# Mutations in a nanobody against a STAS/SEC14 domain-containing protein

The target is a STAS/SEC14 domain-containing protein from an unclassified Sphingomonas.

Target sequence: MFEIRFDDQTGILHLRLEGHWSAATFAHFTATLLYTVTKLRLTSRRYAVLSDASAFAVQTPAIAAAFDRVMRHDKAKRARAVAIVVGSTLNRLQVKRTIDAPNLRVFDTRDEALEWLTGVMIPDAV

Starting nanobody, numbered sequentially like the target: QVQLQESGGGLVQTGGSLRLSCKASGRTLSDYTVAWSRQAPGKQREFVASISARGSDPYYSGSVKGRFTVSRDNAKETVYLQMNDLKPEDSAVYYCAAGRRDRGGNPKSSKVYWGRGTQVTVSS

Predicted complex (target, then binder):
Amino acid sequence: MFEIRFDDQTGILHLRLEGHWSAATFAHFTATLLYTVTKLRLTSRRYAVLSDASAFAVQTPAIAAAFDRVMRHDKAKRARAVAIVVGSTLNRLQVKRTIDAPNLRVFDTRDEALEWLTGVMIPDAV
Amino acid sequence: QVQLQESGGGLVQTGGSLRLSCKASGRTLSDYTVAWSRQAPGKQREFVASISARGSDPYYSGSVKGRFTVSRDNAKETVYLQMNDLKPEDSAVYYCAAGRRDRGGNPKSSKVYWGRGTQVTVSS
Repeated sequence: MFEIRFDDQTGILHLRLEGHWSAATFAHFTATLLYTVTKLRLTSRRYAVLSDASAFAVQTPAIAAAFDRVMRHDKAKRARAVAIVVGSTLNRLQVKRTIDAPNLRVFDTRDEALEWLTGVMIPDAV
Repeated sequence: QVQLQESGGGLVQTGGSLRLSCKASGRTLSDYTVAWSRQAPGKQREFVASISARGSDPYYSGSVKGRFTVSRDNAKETVYLQMNDLKPEDSAVYYCAAGRRDRGGNPKSSKVYWGRGTQVTVSS
């Protein structure tokens, strides 16, 4: 399952990713994320992404590759920064090697991720 | 509530160094993430560097990484930006700002305090 929520006060798009995903779940996630990011783009809203993957299981190779393409391409290039929170089932070094973006960091805790995003988003604060 | 003042800007030759200071008054900086940003004429304000409240997590934009170092001294209520190997494209007004992350239920945690800026000019 997943949750997607934009916090307009902070400019942080919160993602929570849990469990093993079917292709249908991945398609629903992608459609929801694309809708949300498109709305932000059309209103010229600057944002950063917090992806809480601490409860995210190891996915099939097909879903993992598809997820990597989504996170690398237009969405990563449009976000000011992307923070990924990993759990015990994900290797933080493997995530960094798979998703090589200069504005992306991997964290062990949500609090550390949020602190980093706060700093990065300061230039865009109202 | 927090007032910030930058200092240490000026004119320097290409390849030179400057150290900017951001000193706080009013409230302590120890609860705040501090970021440096810069704005050149005709350009949008851009992120330069940030440092966590505890001072253990500096982060840099790609354009300055390896040349700039951010640090903090909470006893002096001051954050520093050491700028080495300066280039003409580093010329800008440099601003410090302080913010806290939103922790839910705290409506003031998202407020950001800005300094007035200090000019850095790098001549060729």

All structures and outcomes here are computed predictions rather than laboratory measurements.

## G104->S and S109->P

Introducing G104->S and S109->P into CDR3 is predicted to raise binding. Neither original residue makes a steady contact, whereas P109 rests against target T10 and S104 grazes target R110 and L114. Binder T33 also reaches target T118, although binder Q44 loses its hydrogen bond to target R46. The added packing may explain the gain, and this mutant becomes the running best.

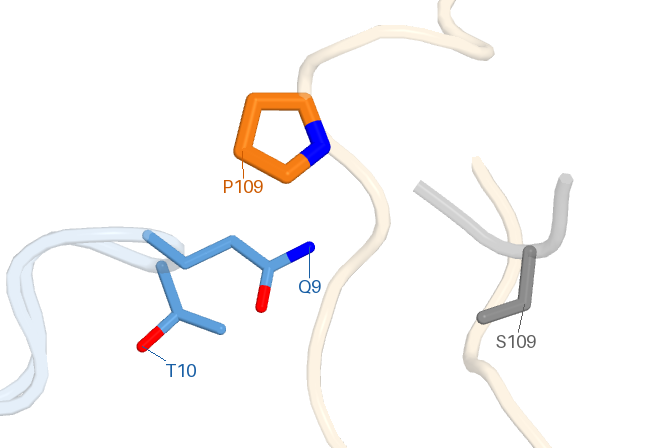
S109->P beside target Q9 and T10, with the old side chain gray, the new one orange and target residues blue. In every panel, a dashed line is a polar contact in that particular model; the description keeps to bonds found in a majority of the models.

## S52->R and Y59->T

The CDR2 pair S52->R and Y59->T is notable because it severely impairs predicted binding. In the running best, S52 meets target E115, and Y59 lies against target R105, W116 and V120. The mutant cannot be placed reliably, so any explanation is tentative: threonine may be too small to replace the ring, or arginine too bulky to replace serine.

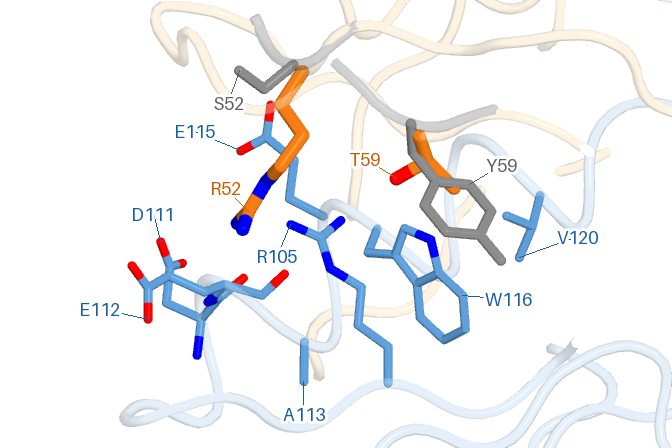
Y59->T and S52->R laid onto the earlier pose, near target R105, E115, W116 and V120.

## G105->R and P109->R

The binder bearing G105->R and P109->R is expected to engage the target less tightly than the running best does. G105 brushes target L114 and P109 touches target T10, but neither arginine finds a steady partner. Binder T33 loses target E115 and T118, and binder R101 loses its salt bridge to target D111, suggesting a wider disturbance of the loops. The binder's Q44 hydrogen bond returns without compensating.

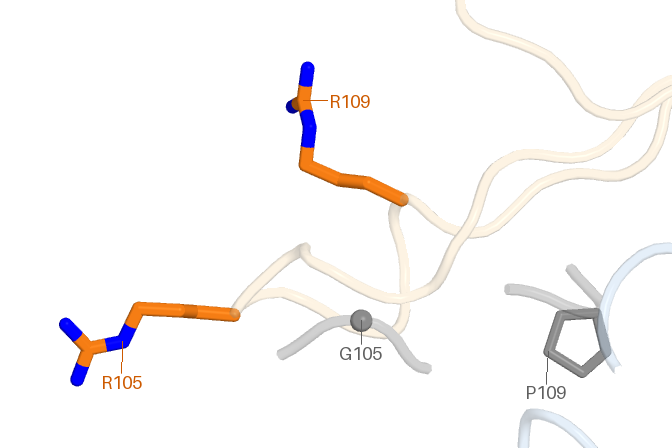
G105->R and P109->R, with no target residue close enough to draw.

## Y59->Q and V112->R

With Y59->Q and V112->R, the modelled binder appears to bind far less tightly. The mutations remove the CDR2 ring that covers target R105, W116 and V120 and the CDR3 valine that meets target I122 and A125. No dependable pose emerges, but polar or charged replacements plausibly suit these largely hydrophobic patches poorly.

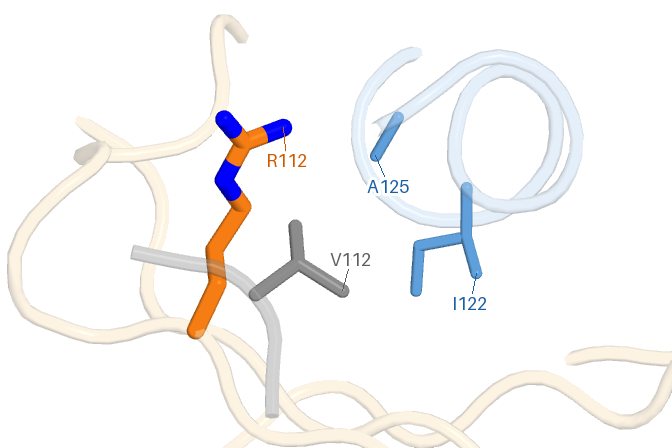
V112->R laid onto the earlier pose, beside target I122 and A125.

## D57->Y and R101->Y

Introducing D57->Y and R101->Y is predicted to lower binding sharply. D57 in CDR2 forms a salt bridge with target R105, while R101 in CDR3 pairs with target D111 and E115 and lies along L114 and T118. Tyrosine supplies neither charge, but without a credible pose the loss cannot be traced to either site.

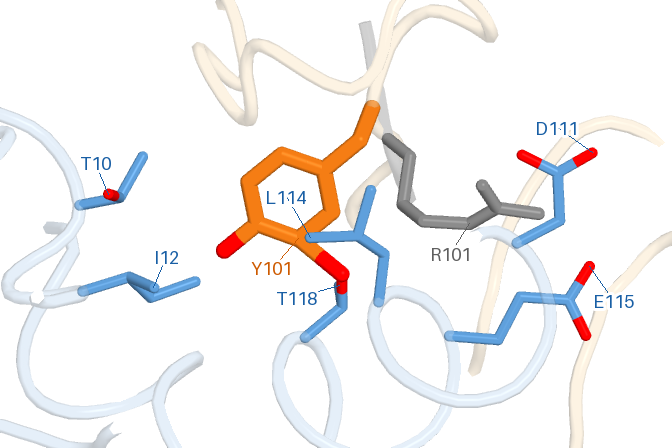
R101->Y near target D111, L114, E115 and T118.

## A97->S and S104->Y

The CDR3 pair A97->S and S104->Y deserves attention because it greatly weakens computed binding. A97 offers a methyl group to target I122, and S104 only skims target R110 and L114. A hydroxyl beside isoleucine or a large ring against the target helix could be unfavorable, although the mutant's position is too uncertain to tell.

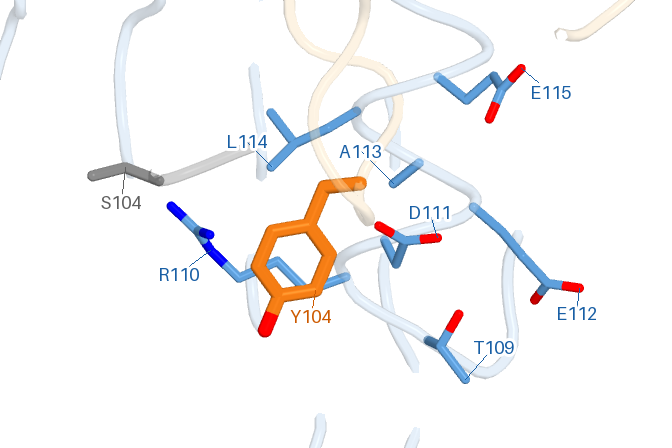
S104->Y laid onto the earlier pose, near target R110, D111 and L114.

## T33->V and R101->P

The binder bearing T33->V and R101->P is predicted to engage the target more tightly than the running best does. In CDR1, V33 trades threonine's hydrogen bond to target E115 and contact with T118 for packing against E115. In CDR3, P101 gives up arginine's salt bridges but stays against target L114 and E115, while binder R103 takes over the pairing with target D111.

Binder P109 gains target Q9, whereas binder R45 loses its hydrogen bond to the target P123 backbone and binder P107 leaves target I12 and T118. Proline may stiffen the loop in a useful shape, though its effect cannot be separated from valine's. Both mutations are carried forward.

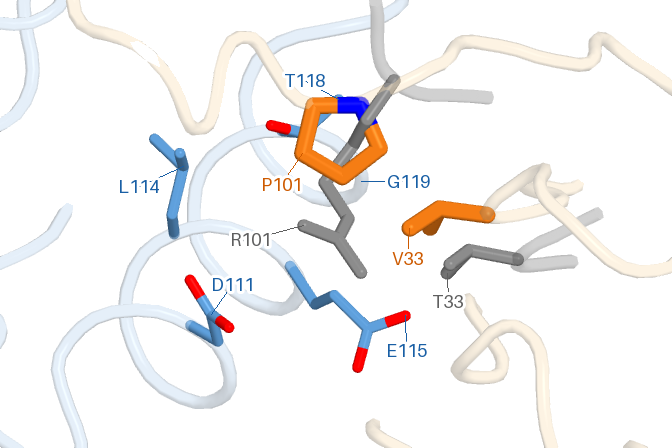
R101->P and T33->V beside target D111, L114, E115 and T118.

## G99->R and D102->F

With G99->R and D102->F in CDR3, the modelled binder appears to bind more tightly. G99 scarcely reaches target T118 and I122, whereas R99 lies against both. D102 sits near the like charge of target D7; F102 instead settles among target T10, I12, L114 and T118, and its backbone hydrogen-bonds to T118.

Binder S104 adds hydrogen bonds to target D111 and binder V33 reaches target T118, while binder P101 and W114 release target L114 and P123, respectively. Relieving repulsion and covering nonpolar surface probably both help. This mutant becomes the running best.

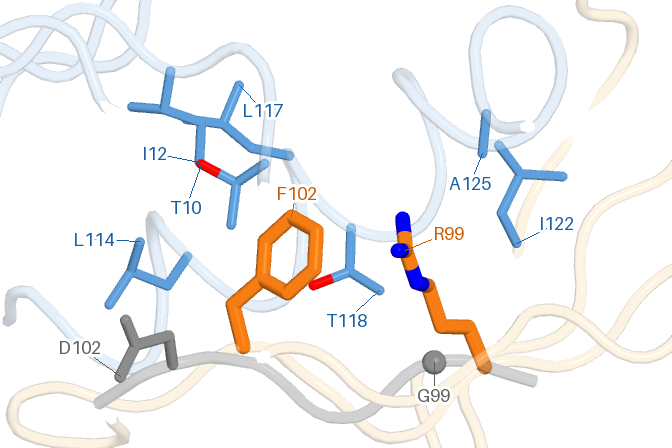
D102->F and G99->R among target T10, I12, L114, T118 and I122.

## P101->G and K108->R

Introducing P101->G and K108->R into CDR3 is expected to lower binding greatly. Proline's contact with target E115 dwindles with glycine, and R108 loses lysine's faint touch on target Q9. Binder V33 leaves target T118, and binder A35 and F47 leave target G119, although binder W114 regains target P123. A more flexible loop may seat the nanobody less well.

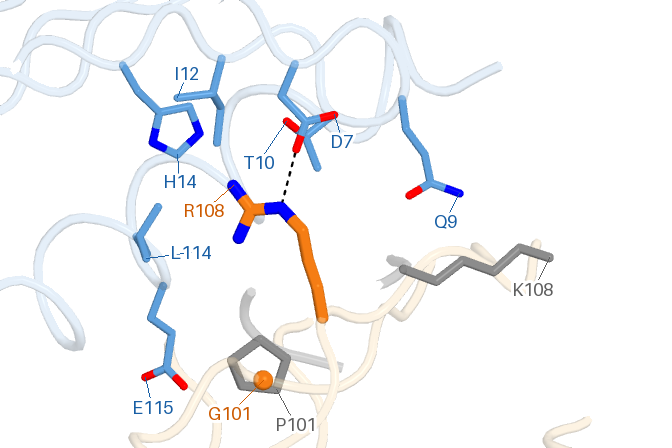
P101->G and K108->R near target Q9, T10, L114 and E115.

## S50->F and P101->I

The pair S50->F and P101->I is instructive because it strongly impairs predicted binding. In CDR2, S50 touches only target G119, while F50 also reaches E115 and W116. I101 keeps proline's contact with target E115. However, binder A35 and F47 lose target G119, and binder S52 loses target E115. The ring may prop its neighbors away from the helix, and removing proline may add to the cost.

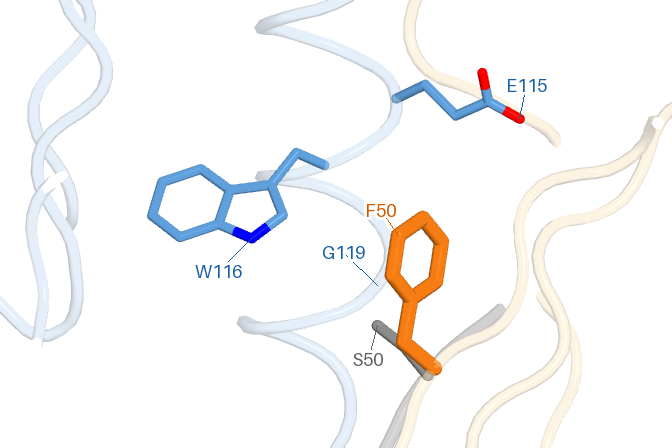
S50->F beside target E115, W116 and G119.

## V33->Q and S50->T

The binder bearing V33->Q and S50->T is computed to engage the target less tightly than the running best does. Q33 exchanges valine's packing against target E115 and T118 for a hydrogen bond to the E115 backbone and contact with G119. T50 keeps target G119, bonds to its backbone and reaches V120.

Despite new contacts with target R46, R80 and P123, binder A35 and F47 again lose target G119, and binder S52 loses target E115. The added hydrogen bonds seem not to repay the disturbed fit.

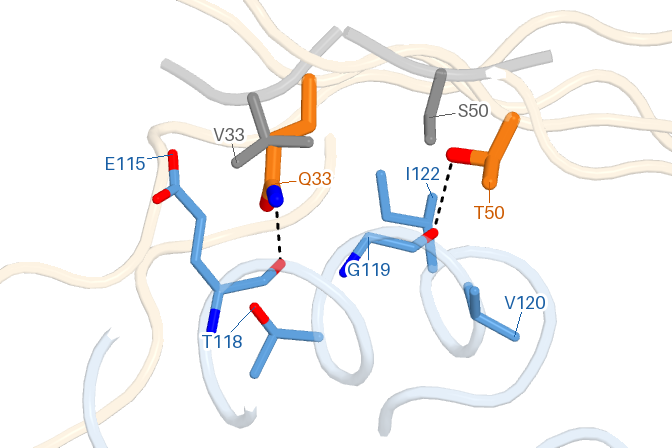
V33->Q and S50->T beside target E115, T118, G119 and V120.

## Y59->V and P101->R

With Y59->V and P101->R, the modelled binder appears to bind much less tightly. V59 retains target W116 and V120 but contacts N103 in place of R105. The restored R101 touches target E115, as proline does, without recovering its earlier salt bridges. Binder V33, A35 and F102 lose target T118, G119 and I12, respectively, suggesting that arginine no longer suits the remodelled loop, although losing tyrosine could matter as much.

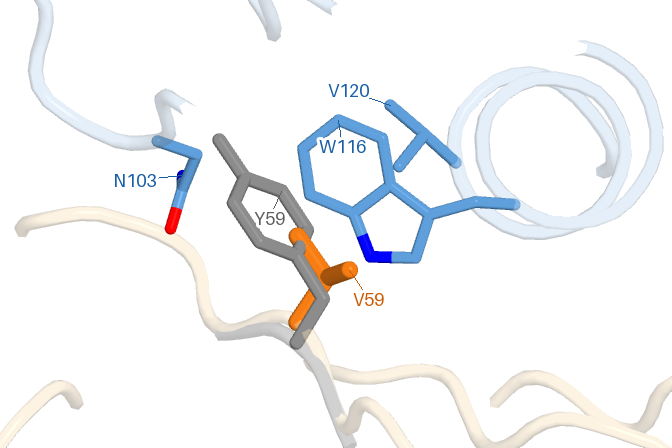
Y59->V beside target N103, W116 and V120.

## S52->L and Y59->I

Introducing S52->L and Y59->I is predicted to lower binding. L52 preserves serine's contact with target E115, but I59 keeps only W116 among tyrosine's target partners. The salt bridge from binder D57 to target R105 disappears, and a new one from binder R54 to target E115 does not offset the losses. Tyrosine may help hold target R105 in position.

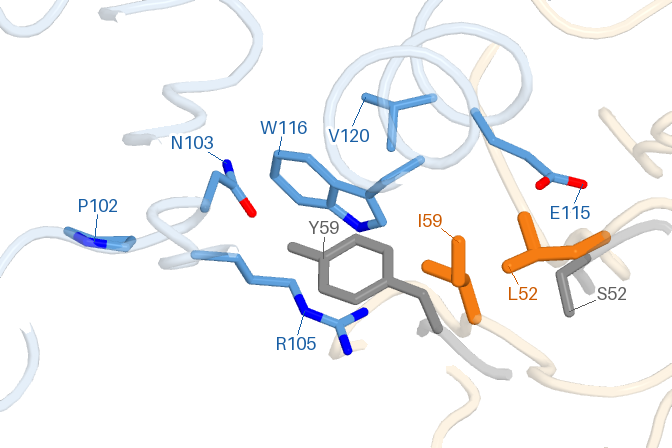
Y59->I and S52->L near target R105, E115, W116 and V120.

## V33->L and Y59->N

The pair V33->L and Y59->N merits a look because it weakens computed binding. L33 keeps target E115 but shifts from T118 to G119, which binder A35 and S50 both lose, perhaps through crowding. N59 hydrogen-bonds to target R105 and touches W116, yet misses V120, and the binder's D57 salt bridge again breaks. A new contact between binder R45 and target P123 does not make up the difference.

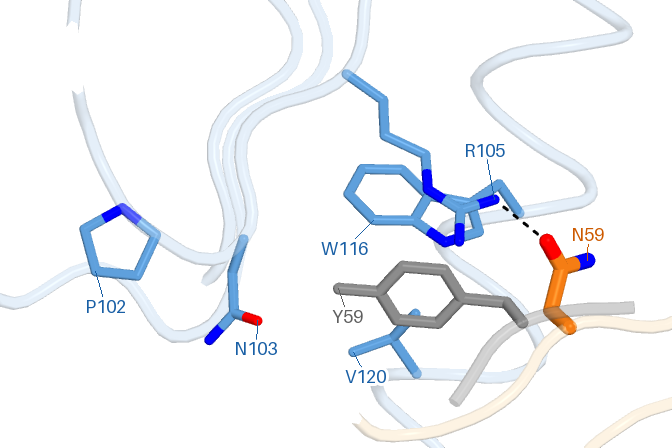
Y59->N near target R105, W116 and V120.

## A97->R and K108->R

The binder bearing A97->R and K108->R is expected to engage the target far less tightly than the running best does. In CDR3, A97 fits against target I122, while K108 only brushes target Q9. No trustworthy pose is found. Arginine may overfill the alanine's space, but K108->R also appears in another heavily weakened mutant and cannot be assumed harmless.

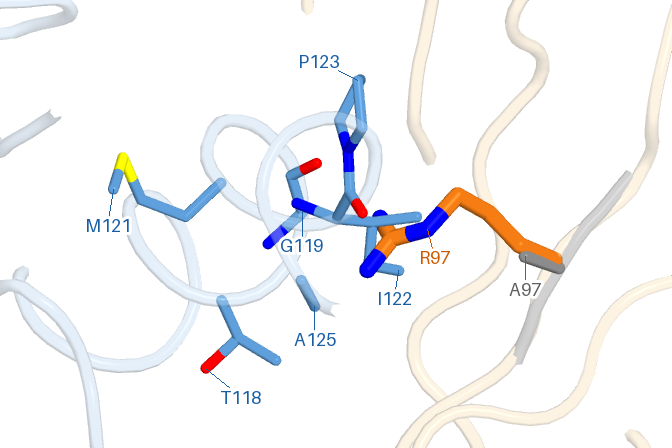
A97->R laid onto the earlier pose, near target T118, G119, I122 and P123.

## The final design and what the predictions favor

The best design carries T33->V, G99->R, R101->P, D102->F, G104->S and S109->P. It is predicted to bind far better than the starting nanobody, with a confidently modelled interface.

Final sequence: QVQLQESGGGLVQTGGSLRLSCKASGRTLSDYVVAWSRQAPGKQREFVASISARGSDPYYSGSVKGRFTVSRDNAKETVYLQMNDLKPEDSAVYYCAARRPFRSGNPKPSKVYWGRGTQVTVSS

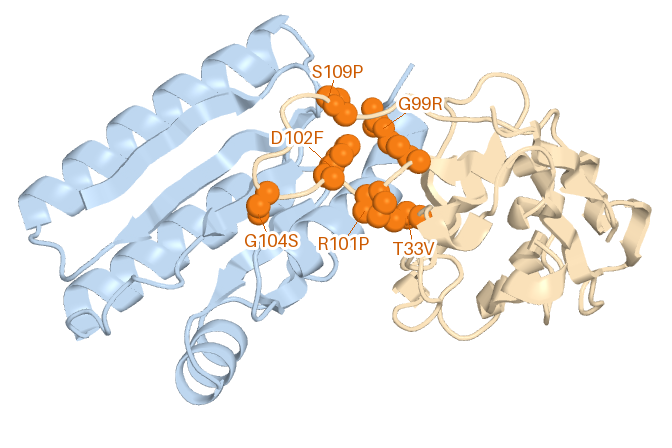
The final complex, with the target pale blue, the binder pale orange and side chains that differ from the start as orange spheres.

The predictions favor a close fit along the target's helical stretch from R110 to P123. Compact binder residues V33, A35, S50, S52 and A97 sit against target E115, T118, G119 and I122, flanked by framework aromatics F47 and W114. In CDR2, they favor an acid at 57 facing target R105 and tyrosine at 59 across target R105, W116 and V120. Every mutant lacking that tyrosine fares worse, although each carries another mutation.

In CDR3, the favored combination has a long side chain at 99, prolines at 101 and 109, an aromatic ring at 102 against target I12 and L114, and a small hydrogen-bonding residue at 104 facing target D111. Because these arrive in pairs, their individual contributions remain uncertain.

The predictions argue against added bulk near target G119 and I122, replacing the binder's P101 once the loop is remodelled, and adding arginines that have no partner. New hydrogen bonds or salt bridges appear to be a poor trade when they displace existing packing.